# Side-chain changes in a nanobody against bacterial acylphosphatase

The target, a bacterial acylphosphatase: MTTVNLIVKGKVQGVFFRAEAKENADKLGVKGWIKNQPDGNVEIMAKGSQEAIDAFIAWCRKGSKRAAVTDVIVTPLHLEDFGSFDIIR

The starting nanobody: EVQLVESGGGLVQPGGSLRLSCAASGSLFGMIVMAWYRQAPGKGRELVAGIFISGTILYADSVKGRFTISRDNAKNTLYLQMNSLRPEDTAVYYCAFSRRLPGARVASTYWGQGTLVTVSS

Folding the sequences together gives this model.
Amino acid sequence: MTTVNLIVKGKVQGVFFRAEAKENADKLGVKGWIKNQPDGNVEIMAKGSQEAIDAFIAWCRKGSKRAAVTDVIVTPLHLEDFGSFDIIR
Amino acid sequence: EVQLVESGGGLVQPGGSLRLSCAASGSLFGMIVMAWYRQAPGKGRELVAGIFISGTILYADSVKGRFTISRDNAKNTLYLQMNSLRPEDTAVYYCAFSRRLPGARVASTYWGQGTLVTVSS
């Protein structure tokens, strides 16, 4: 199991990024949370198998249909389990 | 290079308090998260609390309401106030700073040497 923090930069707020990210995370079995940040970035905490996390990161670099992702910063962590993948407001 | 030095560990009775400090030196450019981890005997290292550059603060469920993480940016120092300590909090506590170097897709994590906290009557 692998836990990462992701900071997603670009045109990523107000473009359904969080909703599509949750859909993708649920399909991959990735747990954690996703939150818009005041600076315009999206922050994600994600836990899953290495394969699931790699696939989720790849999706994040592509982004939702309306998003224009310019950077995804990956920070590895050692964090306890999550029960679900949640959007935090 | 980032150098991290923890202090404030020691022996304390159950219900007691300790305050851990982590002094950071070197370049903090690209800092993403400053965190406390702990490793109990026979267990893996686990996150206790973290402060992200975004302003997000996380706590492990086992310490919520008892521990408070804070930082002093002027002193480049991270703190962990530990209240209502229990024997299961006994561990080596490590300070960890993660930063993204220019061009890197993955942040690098720097670890301190650790400070021992023992909670026993």
């Amino acid at each position: 199991m692998t836990t990462v923090n992701l900071i997603v930069k670009g045109k990523v707020q107000g473009v359904f990024f969080r909703a599509e990210a949750k859909e993708n995370a649920d399909k991959l079995g990735v747990k954690g949370w996703i939150k818009n940040q005041p600076d315009g970035n999206v922050e994600i905490m994600a836990k899953g198998s290495q394969e699931a996390i790699d696939a989720f990161i790849a999706w994040c670099r592509k982004g939702s249909k309306r998003a224009a992702v310019t950077d995804v910063i990956v920070t590895p962590l050692h964090l306890e389990d999550f029960g679900s993948f949640d959007i935090i407001r | 290079e980032v150098q991290l030095v923890e202090s404030g560990g020691g022996l304390v009775q159950p219900g007691g308090s300790l305050r851990l400090s982590c002094a950071a030196s070197g370049s903090l450019f690209g800092m993403i998260v400053m965190a406390w981890y702990r490793q109990a005997p026979g267990k893996g290292r686990e996150l206790v609390a973290g402060i992200f550059i975004s302003g997000t603060i996380l706590y492990a469920d086992s310490v919520k309401g008892r521990f408070t993480i804070s930082r002093d940016n002027a002193k480049n120092t991270l703190y962990l106030q530990m209240n209502s300590l229990r024997p299961e909090d006994t561990a080596v506590y490590y300070c960890a700073f993660s930063r993204r170097l220019p061009g890197a897709r993955v942040a690098s994590t720097y670890w301190g040497q650790g400070t021992l906290v023992t909670v026993s009557s």

Numbering runs sequentially along each chain, not by an antibody scheme. The site covers a face of the target's β-sheet, including I7, W33, E43 and M45, the strand from D71 to P76, and the loop that follows. The binder's CDR1 and CDR2 rest on the sheet, CDR3 makes main-chain hydrogen bonds with target V74, and the framework meets the loop around target H78. All structures and effects on binding here are computed, not measured.

## F52Y

Adding a hydroxyl to binder F52 weakens the modelled interaction, so the starting design remains the current lead. This CDR2 phenylalanine lies against target N5 and L77. There may be little room there for a polar tip, but the variant cannot be placed reliably, so that is only a guess.

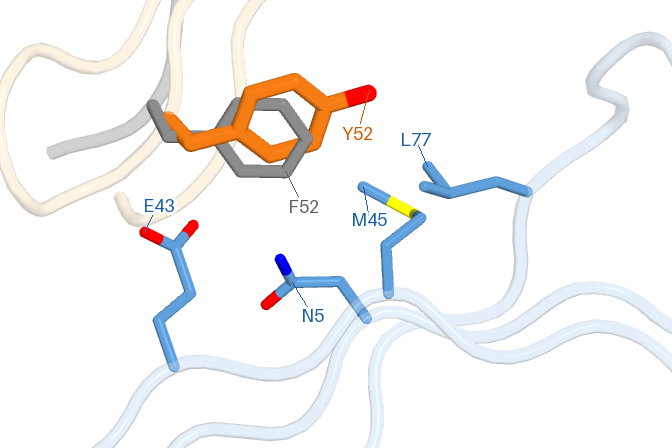
F52Y laid onto the earlier pose, with the old side chain gray, the new one orange and target N5, E43, M45 and L77 blue. Only one of the repeated predictions is pictured each time, with dashes for its possible hydrogen bonds; the description keeps to bonds found in a majority of the models.

## I53V+A107T

With I53V+A107T the modelled interaction gets stronger, and this variant becomes the current lead. Binder A107 already pairs its backbone with target V74 and touches T75. Threonine keeps that pairing and adds hydrogen bonds to the V74 backbone and to T75, as suits a short hydroxyl side chain beside a strand. Binder position 53 goes from grazing target I7 to having no lasting contact. T107 is the likelier contributor, though the pair does not isolate it.

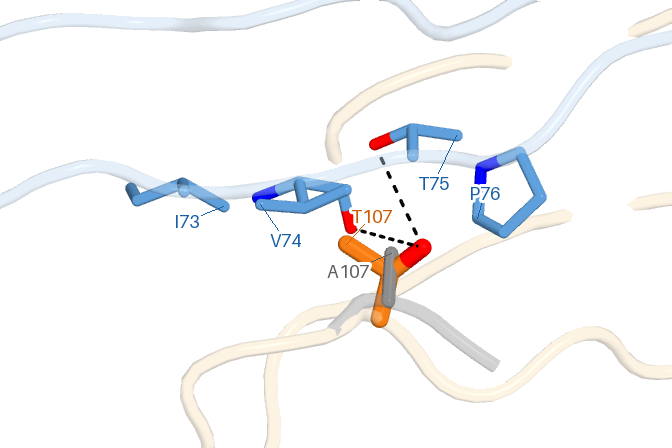
A107T beside target I73, V74, T75 and P76.

## S98D+R105S

S98D+R105S makes the modelled interaction much weaker and is dropped. In the current lead, S98 only brushes target T75, while R105 bonds to V74 through its backbone and lies against R61 despite their shared charge. Losing that long side chain or bringing a carboxylate to the interface could be costly, but without a dependable pose the cause stays open.

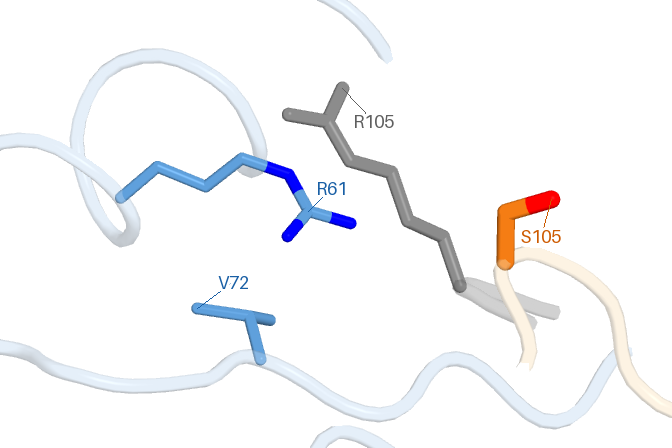
R105S laid onto the earlier pose, near target R61 and V72.

## L58F+S98N

The modelled interaction is weaker with L58F+S98N, and neither change is kept. Binder L58 sits against target M45 and L79, whereas phenylalanine leaves M45 and hardly reaches L79, suggesting that the flat ring fits less well. Binder N98 settles closer against target T75, but T107 loses its extra bond to the V74 backbone. Either change could be responsible.

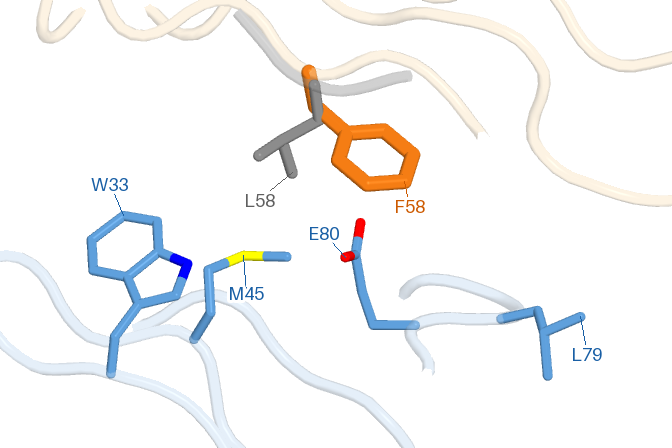
L58F among target W33, M45, L79 and E80.

## R105L+T107I

R105L+T107I leaves the modelled interaction far weaker, so the current lead stands. Both binder positions hold the target backbone at V74. Isoleucine lacks the hydroxyl with which T107 can bond to the strand, and leucine has less reach than arginine toward target R61. These are plausible costs only, since the variant's placement is uncertain.

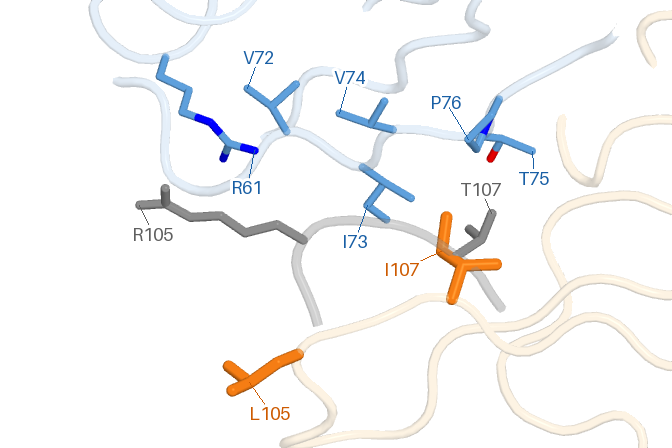
R105L and T107I with target R61 and the strand from V72 to P76.

## I32Y

I32Y strengthens the modelled interaction and joins the current lead. In CDR1, isoleucine touches only target I73. Tyrosine spans I7 and I73 and hydrogen-bonds to K9, which probably explains the gain: its ring covers a hydrophobic patch while its hydroxyl meets a polar neighbour. Binder V33, V53 and S54 also come into contact with target T75, I7 and Q37 respectively, although binder L58 leaves M45.

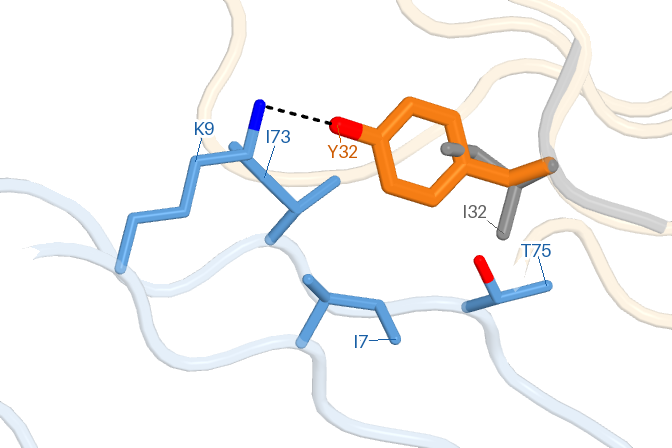
I32Y with target I7, K9, I73 and T75.

## V106E

V106E gives a weaker modelled interaction and is set aside. Binder V106 rests on target P76, and glutamate keeps that contact while also touching V74. Extra contact is evidently not enough, perhaps because partly stripping water from a carboxylate costs more than these nonpolar neighbours repay.

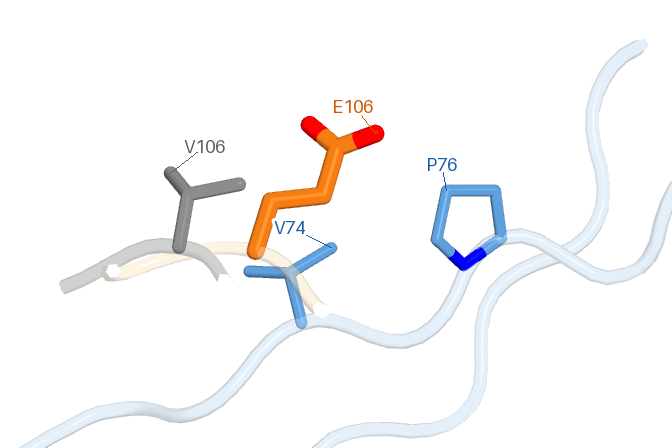
V106E next to target V74 and P76.

## T56H+R100A

Under T56H+R100A the modelled interaction weakens, and the current lead is unchanged. Histidine at binder position 56 stays against target W33 but loses threonine's hydrogen bond to E43. Alanine at 100 gives up the salt bridge to target D71 and most of the contact with I73. Each removes the partner of an acidic residue, and their shares cannot be separated.

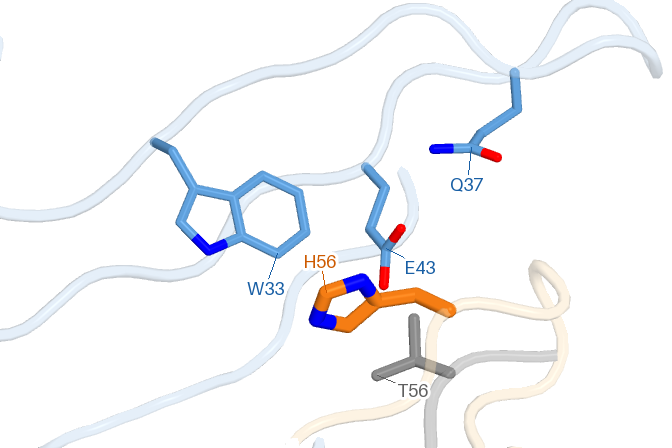
T56H with target W33, Q37 and E43.

## A104S

A104S also weakens the modelled interaction and is not retained. Alanine and serine at this CDR3 position both just skim target I73, so the contacts do not explain the result.

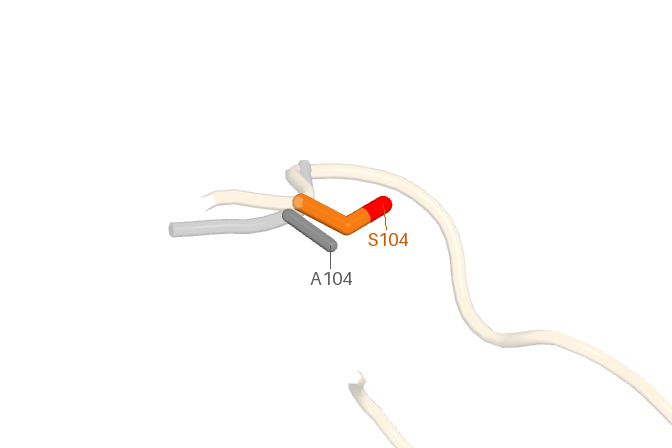
A104S, with no target residue near enough to draw.

## T56W+R105G

The modelled interaction becomes much weaker with T56W+R105G, which is discarded. Binder W56 touches target W33 and M45, but the hydrogen bond to E43 is gone. Binder G105 keeps the main-chain bond to target V74 while losing contact with R61, and glycine may also loosen CDR3. Elsewhere, binder D61 approaches the similarly charged target E80.

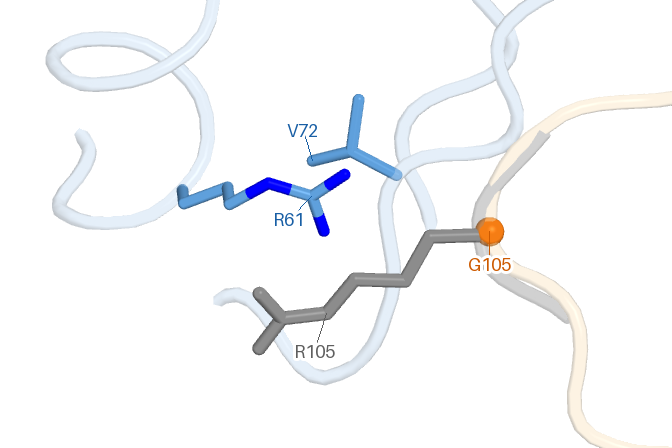
R105G near target R61 and V72.

## R100Y

R100Y alone makes the modelled interaction far weaker, so arginine stays. Tyrosine still lies on target I73 and hydrogen-bonds to D71, but cannot form the salt bridge, and binder V53 loses target I7. The charge pair appears valuable even with target K9 close by. It cannot be the whole explanation, because the variant containing R100A loses less.

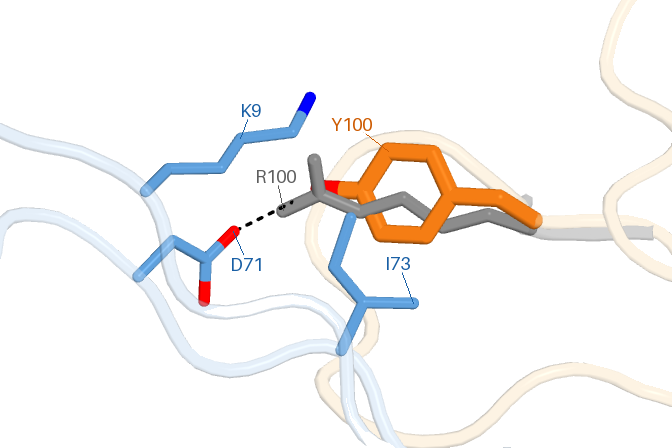
R100Y with target K9, D71 and I73.

## V53M

With V53M the modelled interaction gets weaker, and valine is kept. Both side chains touch target I7. Binder D61 gains a backbone hydrogen bond to target E80, though this puts like charges close together. The contacts give no clear cause, but ordering a flexible methionine for the same contact may carry a cost.

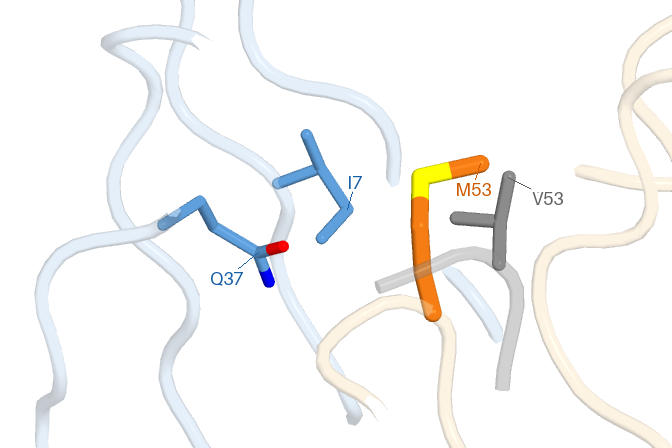
V53M beside target I7 and Q37.

## L28I+V33L

L28I+V33L yields a stronger modelled interaction, and both CDR1 changes enter the current lead. Binder position 28 has no persistent target contact before or after. L33 rests on target T75 as valine does, while binder T107 loses its packing there but keeps its hydrogen bonds. Leucine may fill the space better, though an indirect effect of I28 cannot be excluded.

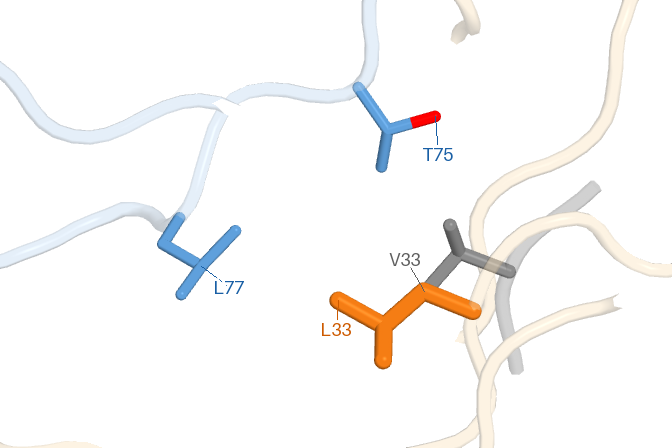
V33L with target T75 and L77.

## Y32I+V106E

Y32I+V106E greatly weakens the modelled interaction and is dropped. Binder I32 keeps target I73 but loses I7 and the bond to K9, while E106 again touches target V74 and P76. Binder Y37 and V53 also come away from target H78 and I7. The result agrees with the earlier single changes, which favor tyrosine at 32 and valine at 106.

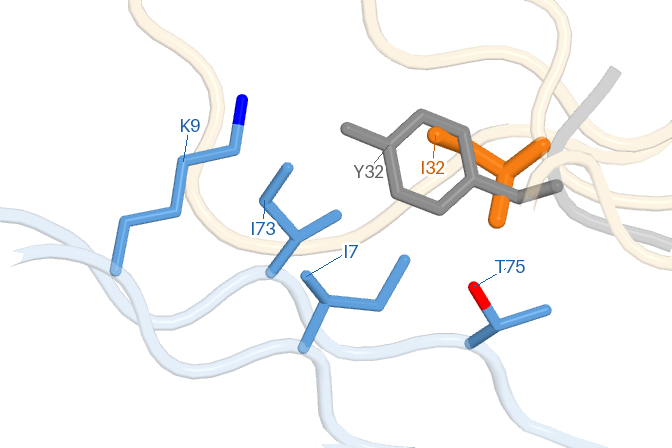
Y32I with target I7, K9, I73 and T75.

## Y32I+T107V

The modelled interaction is again much weaker with Y32I+T107V, so the current lead holds. Binder position 32 loses target I7 and K9 as before. Valine at 107 resembles threonine in shape and preserves the backbone pairing with target V74, but the additional bonds to V74 and T75 disappear, as does binder T109's bond to H78. This fits a role for the T107 hydroxyl, although Y32I may account for much of the loss.

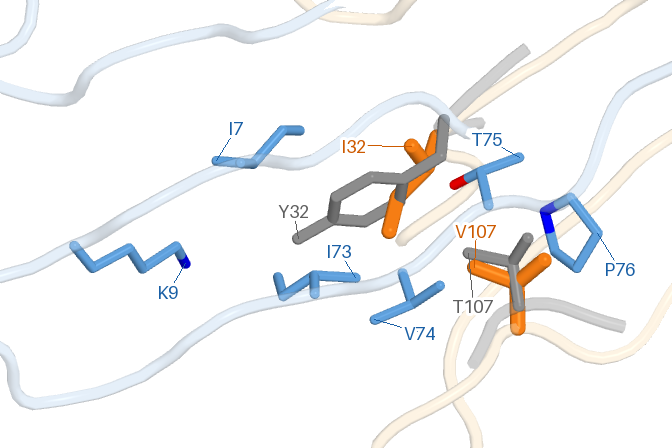
Y32I and T107V with target I7, K9 and I73 to P76.

## V53N+S54D

V53N+S54D produces a far weaker modelled interaction and is not kept. In the current lead, V53 touches target I7, and S54 touches Q37 and hydrogen-bonds to E43. Neither replacement holds a stable contact. The binder shifts, separating its Y32 from target K9 and its T56 from W33 and E43. Repulsion between D54 and target E43 is a reasonable suspect, as is a polar asparagine beside I7.

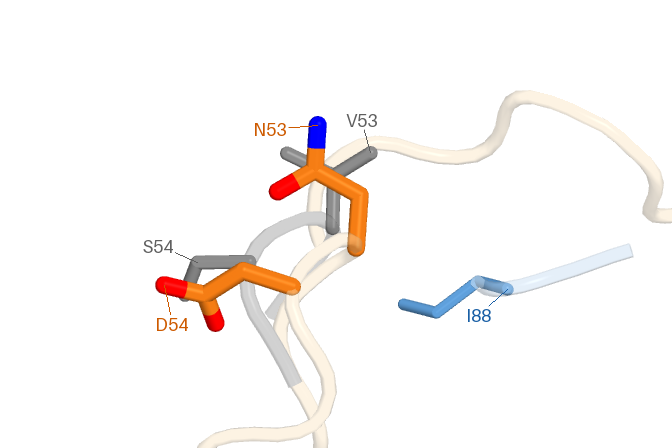
V53N and S54D, with the old binder laid onto the new pose and target I88 drawn.

## The final design

The best design carries L28I+I32Y+V33L+I53V+A107T. Its modelled interaction is much stronger than that of the starting nanobody, and its interface is predicted with confidence.

Its sequence: EVQLVESGGGLVQPGGSLRLSCAASGSIFGMYLMAWYRQAPGKGRELVAGIFVSGTILYADSVKGRFTISRDNAKNTLYLQMNSLRPEDTAVYYCAFSRRLPGARVTSTYWGQGTLVTVSS

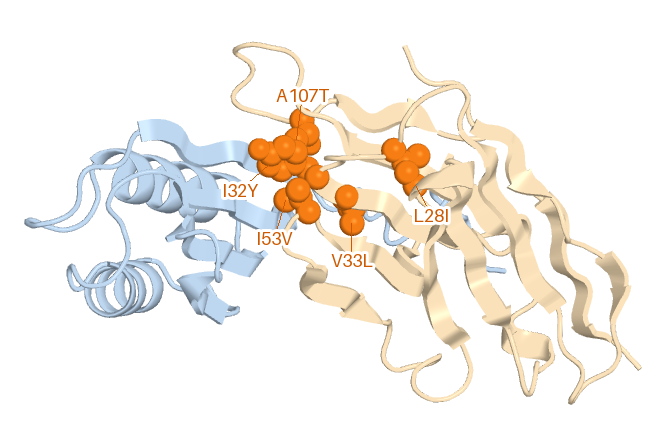
The final complex, with the target pale blue, the binder pale orange and side chains that differ from the start as orange spheres.

## What this target wants from a binder

The predictions favor a CDR3 that pairs with the backbone of target V74 through binder positions 105 and 107, with threonine at 107 adding hydrogen bonds. Single changes support tyrosine at 32 over target I7, I73 and K9, arginine at 100 opposite D71, and valine at 106 against P76.

In CDR2 they favor phenylalanine at 52, a compact hydrophobe at 53 and small hydroxyl side chains at 54 and 56 facing target E43. Support for binder S54, T56 and T107 comes only from paired changes, as it does for L33, L58 and R105, although every variant replacing R105 fares much worse.

The predictions discourage acidic side chains at binder position 106 and probably 54, and swaps that give up a salt bridge or hydrogen bond for bulk.